An isoleucine on a strand sits at the middle of this site, and four heavy-chain side chains of the starting antibody converge on it. Greasy contact there is ringed by charge: several aspartates, a glutamate and an arginine lie close by. The target is the BppU N-terminal domain-containing protein from an Acidobacteriota bacterium, and the binder is an antibody Fv. Every structure and every binding effect described here is computed, not measured in a laboratory.

Target: MPAGIYNFTCDQGATFERVIEITNYDDSIVDLSGKTGRMQVRKDIESASALIELTTENNRMTFDSNAGSITLLISAADTAALQFSGIYDLEVVSSDGTVDRVLQGIFDLDENVTT

Starting design: VH: EVQLQESGPSLVKPSQTLSLTCSVTGDLVKNRVWSWIRKFPGNKLEYMGYIYNEDRTYYHPSLKSRISITRDTSKNQHYLQLSSVTTEDTATYYCANFSLKYWGEGTLVTVSA VL: DIVLTQSPATLSVTPGDSVSLSCRASQSVNDHLHWYQQKSHESPRLLIKYASESVSGIPSRFSGSGSGTDFTLSINSVETEDFGMYFCQQSYLMPYTFGGGTKLEIK

The two are predicted to dock like this:
């Protein structure tokens, strides 16, 4: 399955929560059972470190295997600390170590203006 | 807060290249993703594309052979070029941020002989 | 491209009326549907983001609902400054697309 192009907009200083439904090319639900996930947001492909990382292990990513959906979550404190828009990919890792890149795109950061 | 302002010629002849500048204040062009949108007579809006950086741009498929979006981070500006224009390219052109929350004032460009 | 169809094309109302504007997508856009107001000689103004999320500085009489393919913008008790064009816009897939607009005018 080639990676789908999907873009996010994150409001700086607000909780970021998005639910993504992942489907195969034939529109069937992607099997997420027993798998883990990783999403890294970087300023450039060559950047040494991510601006932020979301994983099934750091409470920023949750799989719903029955729905074939992924919930992304970044706390308001963490979004307040972000300063740059970035690029990302999202990988799903099987128990045998197979890595599938299921999404890629822009992670856009809108600066928050207190009102 | 982010402010955007379009500038460039208001009249372009057919077959020429339309060139517009978006000047940004209140944020750095290098830190965000920037969009161009146009509005045709009759209130039809078309998303033209975006620039993230020199290696990552997006162009509407119908414009891909004629459009270029570039930036100059030292001037805090980004640019639209649309080549081989016809009268069908007459529109009000807007620059905006990626989420389309902040818009420039728009500039009417008329393509006429 | 995802086609957004807005209805009605024109809505004539008296100040104080409550109205609903419809936007239908040719395929699911989840909640990635946004509403804009554009008055004559002005730039579009974001009213509602992600189908139903409020935008700072926008009067509370504007609200949005829907998901998937069917979306509604509601204006409770229209005021004279609300007349103008209203557009929906989807950000689910590139290219971003806009609806054809609904003109809200005084009866």
């Amino acid at each position: 399955m080639p990676a789908g192009i999907y873009n996010f907009t994150c409001d700086q200083g607000a909780t970021f929560e998005r639910v993504i439904e992942i489907t195969n090319y034939d529109d069937s639900i992607v099997d997420l059972s027993g798998k883990t996930g990783r999403m890294q947001v970087r300023k450039d492909i060559e950047s040494a470190s991510a601006l932020i990382e979301l994983t099934t292990e750091n409470n920023r990513m949750t799989f719903d295997s029955n729905a074939g959906s992924i919930t992304l979550l970044i706390s308001a404190a963490d979004t307040a600390a972000l300063q740059f828009s970035g690029i990302y990919d999202l990988e799903v890792v099987s128990s045998d170590g197979t890595v599938d890149r299921v999404l890629q795109g822009i992670f856009d950061l809108d600066e928050n203006v207190t009102t | 807060e982010v402010q955007l302002q379009e500038s460039g010629p208001s009249l372009v002849k057919p077959s020429q290249t339309l060139s517009l500048t978006c000047s940004v204040t209140g944020d750095l062009v290098k830190n965000r993703v920037w969009s161009w949108i146009r509005k045709f007579p009759g209130n039809k809006l078309e998303y033209m594309g975006y620039i993230y950086n020199e290696d990552r741009t997006y162009y509407h498929p119908s414009l891909k052979s004629r459009i270029s979006i570039t930036r100059d981070t030292s001037k805090n500006q980004h640019y639209l070029q649309l080549s081989s224009v016809t009268t069908e390219d007459t529109a009000t052109y807007y620059c905006a941020n990626f989420s389309l929350k902040y818009w420039g004032e728009g500039t009417l460009v008329t393509v006429s002989a | 491209d995802i086609v957004l169809t807005q209805s009605p094309a024109t809505l004539s109302v008296t100040p104080g009326d409550s109205v609903s504007l419809s936007c239908r997508a040719s395929q699911s856009v989840n909640d990635h549907l946004h509403w804009y107001q554009q008055k004559s000689h002005e730039s579009p103004r974001l009213l509602i983001k992600y189908a139903s999320e409020s935008v700072s500085g926008i009067p509370s009489r504007f609200s949005g609902s829907g998901s998937g393919t069917d979306f509604t913008l509601s204006i409770n008790s229209v005021e004279t400054e609300d007349f103008g064009m209203y557009f929906c816009q989807q950000s689910y897939l590139m290219p971003y697309t806009f609806g054809g607009g609904t003109k809200l005018e005084i009866k």

Numbers run sequentially along each chain shown, not by an antibody scheme. H: and L: mark the binder's heavy and light chains; residues without a prefix belong to the target.

That isoleucine is Ile106. H:Val33, H:Tyr50, H:Tyr52 and H:Phe98 all pack against it. To one side, H:Arg32 pairs with Glu111 and hydrogen-bonds to the backbone of Gln83 and Leu109, while H:Asn97 and H:Ser99 hydrogen-bond to Asp110. The light chain covers Tyr6 with L:His32 and L:Tyr92, and L:Lys49 pairs with Asp11.

The first design carries H:Phe98Trp in CDR-H3, with L:Tyr50Phe and L:Ser56Thr in CDR-L2. It is predicted to weaken binding strongly, so the starting design remains the working design. H:Phe98 packs on Asn7, Ile106 and Asp108, and L:Tyr50 on Arg18; L:Ser56 has no steady contact. The model finds no reliable placement for the variant, so its new contacts can't be read. Tryptophan's extra bulk may be hard to fit here, but the three mutations are not separated.

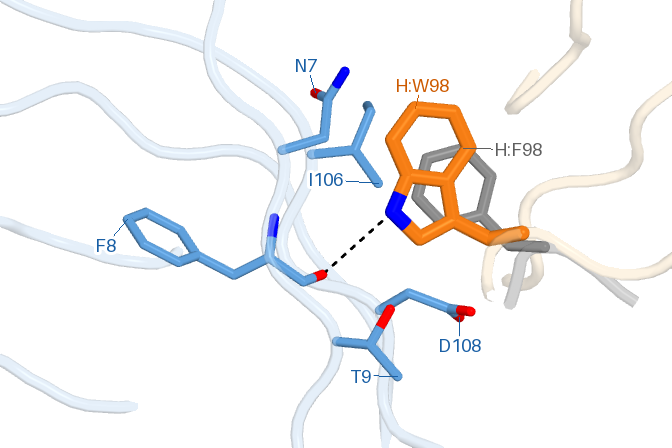
H:Phe98Trp beside target Asn7, Phe8, Thr9, Ile106 and Asp108, with the old side chain gray, the new one orange and the target's residues blue. The close-ups each come from a single predicted structure, whose polar contacts are dashed; the description keeps to bonds found in a majority of the models.

Next come H:Asp27Asn and H:Arg32Ser in CDR-H1 and H:Asn97Tyr in CDR-H3. Together they are predicted to diminish binding by a large margin, and the working design stands. H:Asp27 sits near Glu111, a like charge, so neutralizing it looks harmless on paper. H:Arg32 is another matter: serine has no positive charge to offer Glu111, which probably contributes to the loss. H:Asn97 also gives up its place beside Asp110, though the variant's pose is too uncertain to show what replaces it.

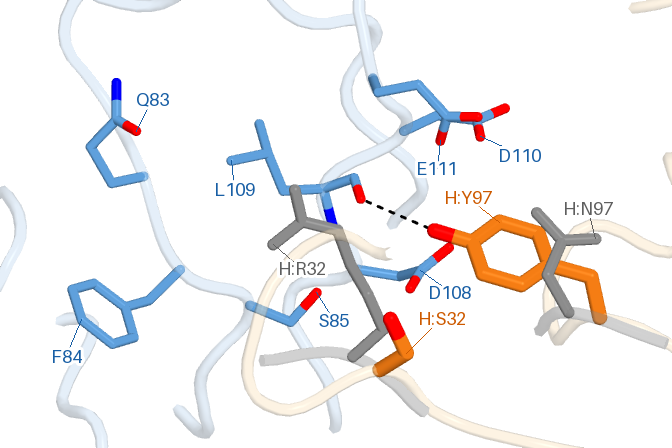
H:Arg32Ser and H:Asn97Tyr near target Gln83, Phe84, Ser85, Asp108, Leu109, Asp110 and Glu111.

Another design joins H:Tyr50Val in CDR-H2, H:Ser99Asp in CDR-H3 and L:Tyr50Phe in CDR-L2. Its binding is predicted to weaken greatly, and it is set aside. In the working design H:Tyr50 packs on Ile106, H:Ser99 touches Thr9 and hydrogen-bonds to Asp110, and L:Tyr50 lies on Arg18. No trustworthy pose emerges for the variant. The likeliest liability is H:Asp99, which would bring a negative charge toward Asp110.

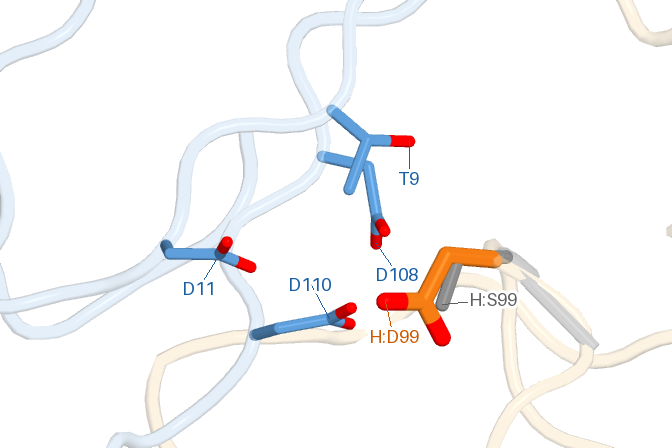
H:Ser99Asp, laid onto the earlier design's pose, near target Thr9, Asp11, Asp108 and Asp110.

H:Arg32Lys, H:Arg56Lys and L:Lys49Asp are then tried together, in CDR-H1, CDR-H2 and the light-chain framework. The set is predicted to weaken binding severely; the working design is unchanged. Both heavy-chain mutations keep a positive charge, at positions that meet Glu111 and Ile87 respectively. L:Lys49Asp instead reverses the charge facing Asp11, turning an attraction into a probable repulsion. With the placement unresolved, the cost of each lysine remains unknown.

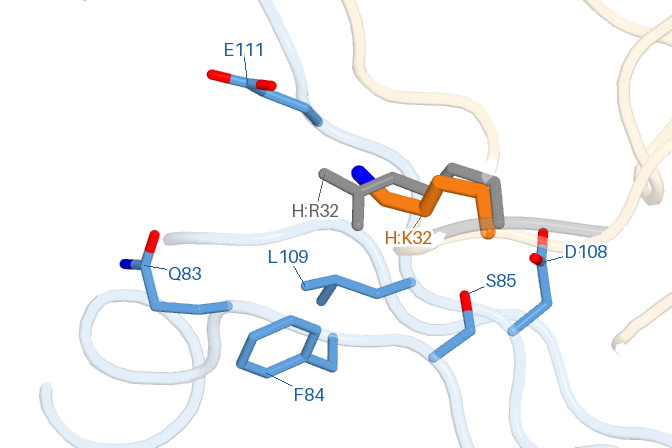
H:Arg32Lys near target Gln83, Phe84, Ser85, Asp108, Leu109 and Glu111.

The following design has H:Tyr52Lys in CDR-H2, H:Phe98Pro in CDR-H3 and L:Tyr92Asn in CDR-L3. It is predicted to diminish binding heavily and is not carried forward. H:Tyr52 hydrogen-bonds to the backbone of Lys43 and Ser85 and packs along Ser85, Gly86, Ile87 and Ile106; H:Phe98 shares Ile106, and L:Tyr92 covers Tyr6. Each mutation removes an aromatic ring from a packed surface, a plausible reason for the loss, although the model gives no dependable view of the new contacts.

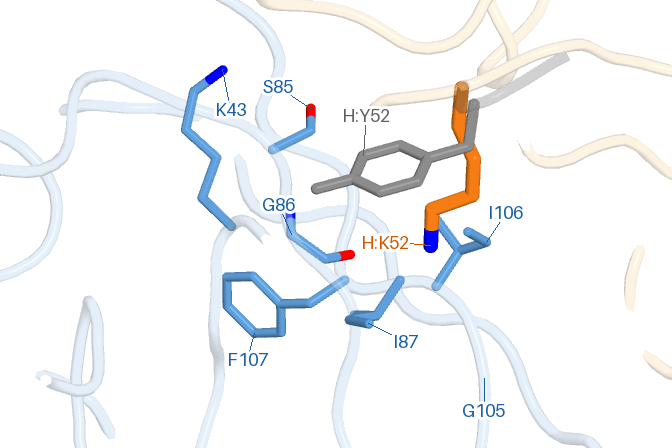
H:Tyr52Lys, laid onto the earlier design's pose, near target Lys43, Ser85, Gly86, Ile87, Gly105, Ile106 and Phe107.

Position 52 changes again in a design with H:Gly26Ser, H:Tyr52Pro and H:Ser99Tyr. Binding is predicted to weaken by a wide margin, leaving the working design in place. H:Gly26, in CDR-H1, only grazes Glu111, whereas H:Tyr52 and H:Ser99 make the packing and hydrogen bonds already described. Proline's side chain cannot hydrogen-bond as tyrosine's does, which may hurt at position 52. The variant's own pose is too poorly defined to say more.

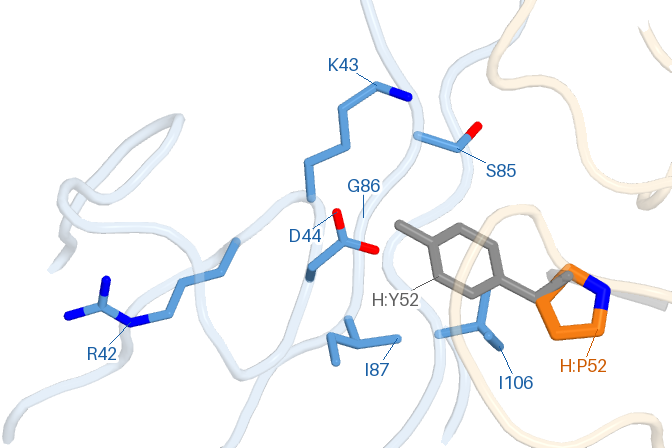
H:Tyr52Pro, laid onto the earlier design's pose, near target Arg42, Lys43, Asp44, Ser85, Gly86, Ile87 and Ile106.

H:Asp55Arg in CDR-H2 is now combined with L:Asn30Gln and L:Leu33Val in CDR-L1. This design is predicted to strengthen binding, and all three mutations enter the working design. H:Asp55 has no steady partner, but H:Arg55 forms a salt bridge with Asp44; exchanging a negative charge for a positive one beside an acidic residue plausibly helps. L:Gln30 extends light contact from Val19 to Tyr6 and Glu21. L:Val33, like the leucine before it, has no steady target contact.

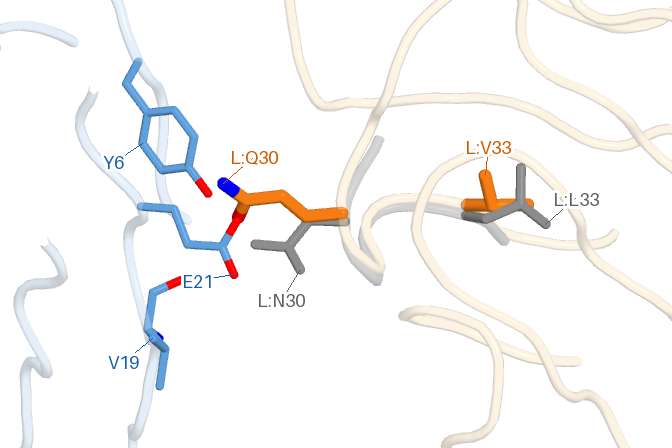
L:Asn30Gln and L:Leu33Val near target Tyr6, Val19 and Glu21.

On that background come H:Arg32Asn, H:Phe98Val and L:Tyr92Gln. The design is predicted to weaken binding, and its mutations are dropped. H:Asn32 hydrogen-bonds to Ser85 in place of arginine's bonds to the backbone of Gln83 and Leu109. H:Val98 keeps Asp108 but loses Asn7 and Ile106, and L:Gln92 merely brushes Tyr6. A new salt bridge from H:Lys101 to Asp110 does not make up the difference. Smaller or more polar side chains probably cover the greasy patches less well.

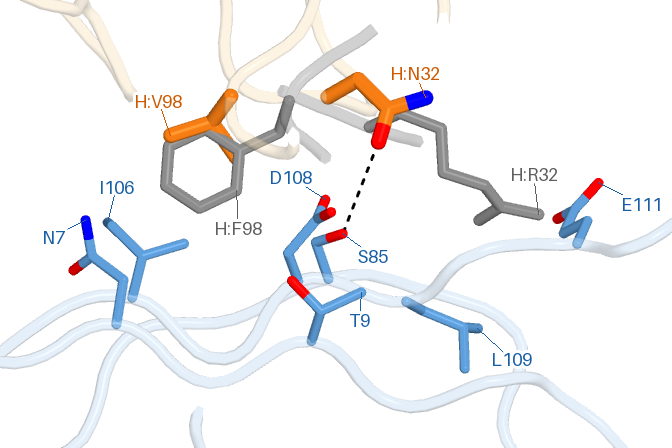
H:Arg32Asn and H:Phe98Val near target Asn7, Thr9, Ser85, Ile106, Asp108, Leu109 and Glu111.

H:Tyr52Phe and H:Arg56Tyr, both in CDR-H2, arrive with L:Met94Leu in CDR-L3. They are predicted to boost binding, and the three join the working design. H:Phe52 loses tyrosine's hydrogen bonds to the backbone of Lys43 and Ser85, yet still packs on Ser85, Gly86, Ile87 and Ile106 and adds Lys43. H:Tyr56 reaches beyond Ile87 to Gly105 and Ile106. Hydrogen bonds to Asn7 also appear from H:Tyr50 and L:Tyr96, while L:Leu94 makes only light contact. Added aromatic cover near Ile106 may outweigh the lost hydrogen bonds.

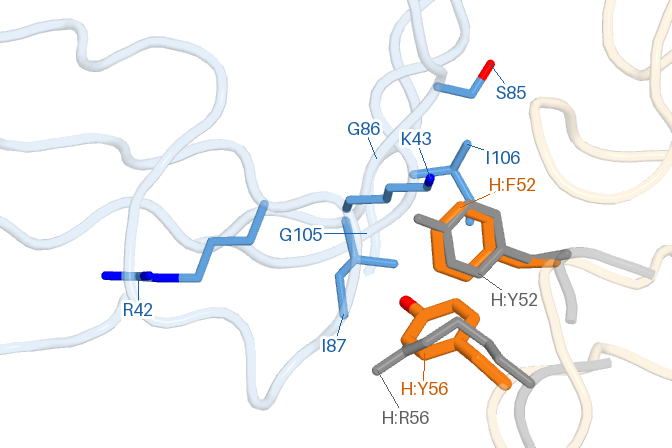
H:Tyr52Phe and H:Arg56Tyr near target Arg42, Lys43, Ser85, Gly86, Ile87, Gly105 and Ile106.

A design with H:Gly26Asn, H:Phe98Arg and L:Leu94Val follows. It is predicted to weaken binding strongly and goes no further. Before the change, H:Phe98 packs on Asn7, Ile106 and Asp108, while H:Gly26 and L:Leu94 make slight contacts. An arginine might pair with Asp108, but its charge suits Ile106 poorly, a likely drawback. No settled pose is available to test that reading.

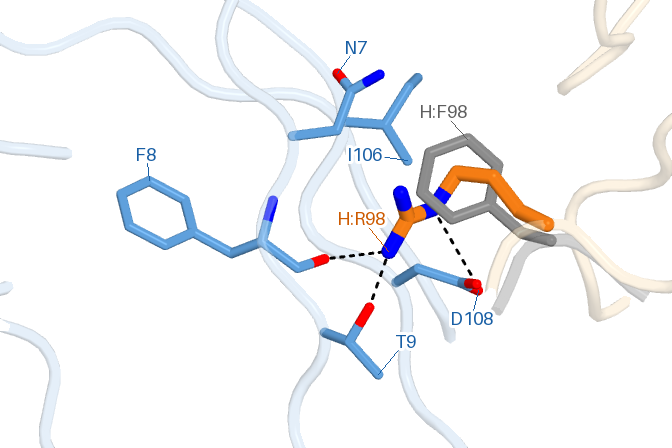
H:Phe98Arg near target Asn7, Phe8, Thr9, Ile106 and Asp108.

H:Phe52Ala, H:Tyr56Gln and H:Tyr102His are tested together next. Binding is predicted to diminish, and the working design holds. H:Ala52 retains only a faint touch on Ile106, and H:Gln56 keeps Ile87 but loses Gly105 and Ile106. H:His102, in CDR-H3, gains packing and a hydrogen bond with Glu111. That gain apparently does not repay the nonpolar surface lost in CDR-H2.

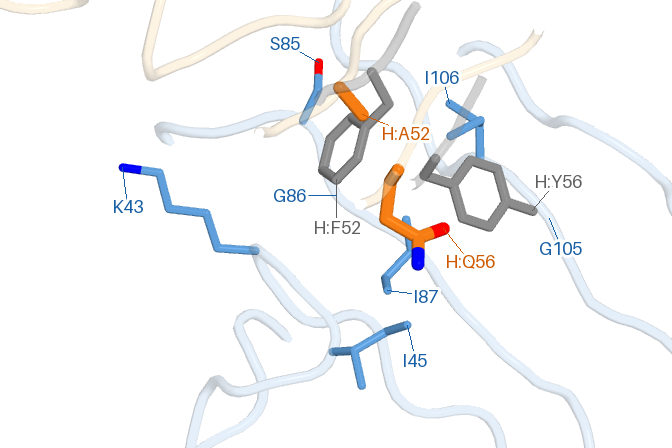
H:Phe52Ala and H:Tyr56Gln near target Lys43, Ile45, Ser85, Gly86, Ile87, Gly105 and Ile106.

The next combination is H:Gly26Lys, H:Asn97Tyr and L:Tyr96Phe. It is predicted to weaken binding greatly and is discarded. H:Tyr97 packs on Asp110 and Glu111 and hydrogen-bonds to Glu111, but the bond from H:Asn97 to Asp110 is gone. H:Lys26 finds no steady partner. L:Phe96, lacking tyrosine's hydroxyl, cannot keep the side-chain hydrogen bond to Asn7. H:Asn31, H:Arg32 and H:Tyr50 lose hydrogen bonds as well, so the damage probably spreads beyond one mutation.

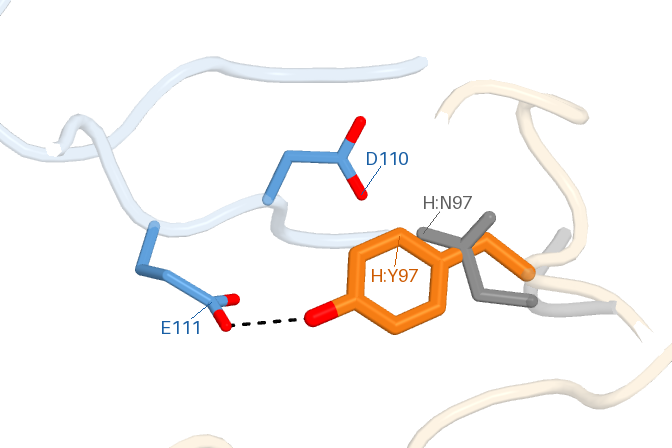
H:Asn97Tyr near target Asp110 and Glu111.

H:Ser99Thr, H:Tyr102Ile and L:Ser56His make up another design. It is predicted to diminish binding severely, so the working design stays. H:Thr99 actually touches more of the target, adding Asp108, Leu109 and Asp110 to Thr9, while its hydrogen bond moves from Asp110 to Asp108. The antibody's placement shifts, however, and H:Asn31 and H:Arg32 lose contacts around Phe84, Ser85 and Gln83. H:Ile102 and L:His56 have no steady contact. Why the whole arrangement moves is not clear from these contacts.

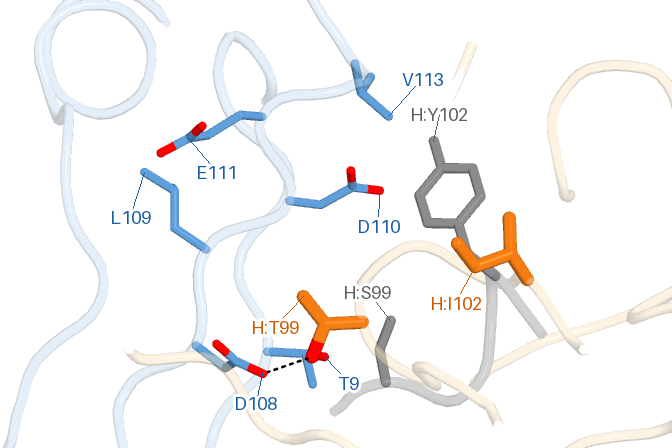
H:Ser99Thr and H:Tyr102Ile near target Thr9, Asp108, Leu109, Asp110, Glu111 and Val113.

H:Phe98Leu is paired with two light-chain mutations, L:His32Asp and L:Tyr92Leu. The design is predicted to strengthen binding, and all three changes are kept. H:Leu98 holds the same neighbors as phenylalanine: Asn7, Ile106 and Asp108. L:Asp32 keeps its contacts with Tyr6 and adds a salt bridge to Arg18, an opposite-charge pairing that may help. L:Leu92 still packs on Tyr6 and also reaches Met1. The contributions are not isolated.

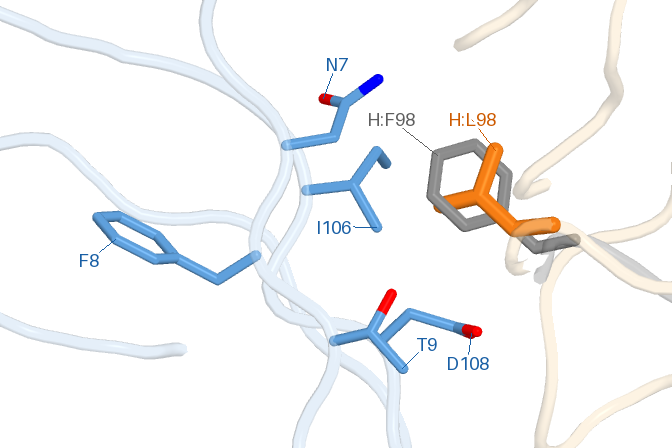
H:Phe98Leu near target Asn7, Phe8, Thr9, Ile106 and Asp108.

H:Leu98Glu, H:Ser99Glu and L:Leu93Gly are then introduced together. They are predicted to weaken binding by a large margin, and none is retained. H:Leu98 packs on Ile106 and its neighbors, H:Ser99 hydrogen-bonds to Asp110, and L:Leu93 has no steady contact. Two new glutamates near Asp108 and Asp110 probably create repulsion, though the variant has no reliable pose.

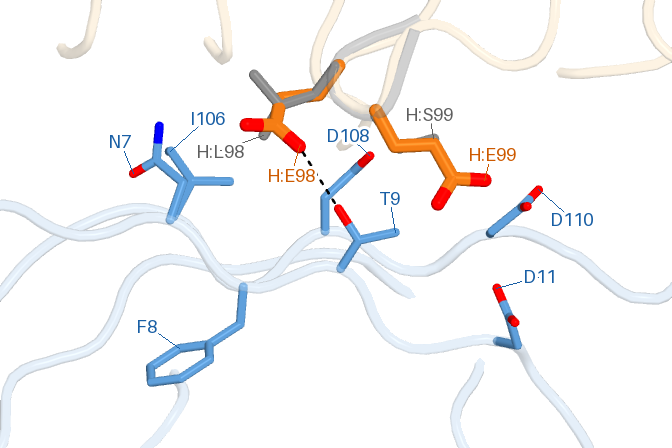
H:Leu98Glu and H:Ser99Glu near target Asn7, Phe8, Thr9, Asp11, Ile106, Asp108 and Asp110.

The best design is therefore the one reached with H:Phe98Leu, L:His32Asp and L:Tyr92Leu, on top of the two earlier sets of accepted mutations. It is predicted to bind far more strongly than the starting design.

Best design: VH: EVQLQESGPSLVKPSQTLSLTCSVTGDLVKNRVWSWIRKFPGNKLEYMGYIFNERYTYYHPSLKSRISITRDTSKNQHYLQLSSVTTEDTATYYCANLSLKYWGEGTLVTVSA VL: DIVLTQSPATLSVTPGDSVSLSCRASQSVQDDVHWYQQKSHESPRLLIKYASESVSGIPSRFSGSGSGTDFTLSINSVETEDFGMYFCQQSLLLPYTFGGGTKLEIK

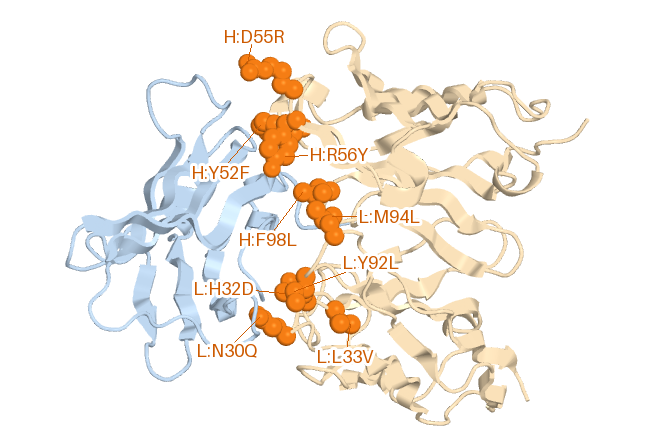
The whole final complex, with the target pale blue, the binder pale orange and the side chains that differ from the start shown as orange spheres.

For this target, the predictions favor a nonpolar heavy-chain center over Ile106 and Ile87. Position H:52 suits an aromatic ring, with phenylalanine acceptable without tyrosine's hydrogen bonds; H:56 does well as tyrosine; and H:98 accepts phenylalanine or leucine. Lysine, proline or alanine at H:52, and tryptophan, proline, valine or a charged residue at H:98, appear only in weaker designs.

Around that center, charge and polarity need matching. The predictions favor arginine at H:32 near Glu111, asparagine at H:97 and serine at H:99 beside Asp110, and arginine at H:55, which meets Glu46 in the best design rather than Asp44. On the light chain they favor lysine at L:49 for Asp11, aspartate at L:32 for Arg18, and leucine at L:92 against Met1 and Tyr6. Extra acid at H:98 or H:99 is best avoided, as is bulk at H:99. Because every design changes three positions at once, these are preferences with some doubt attached, not isolated effects.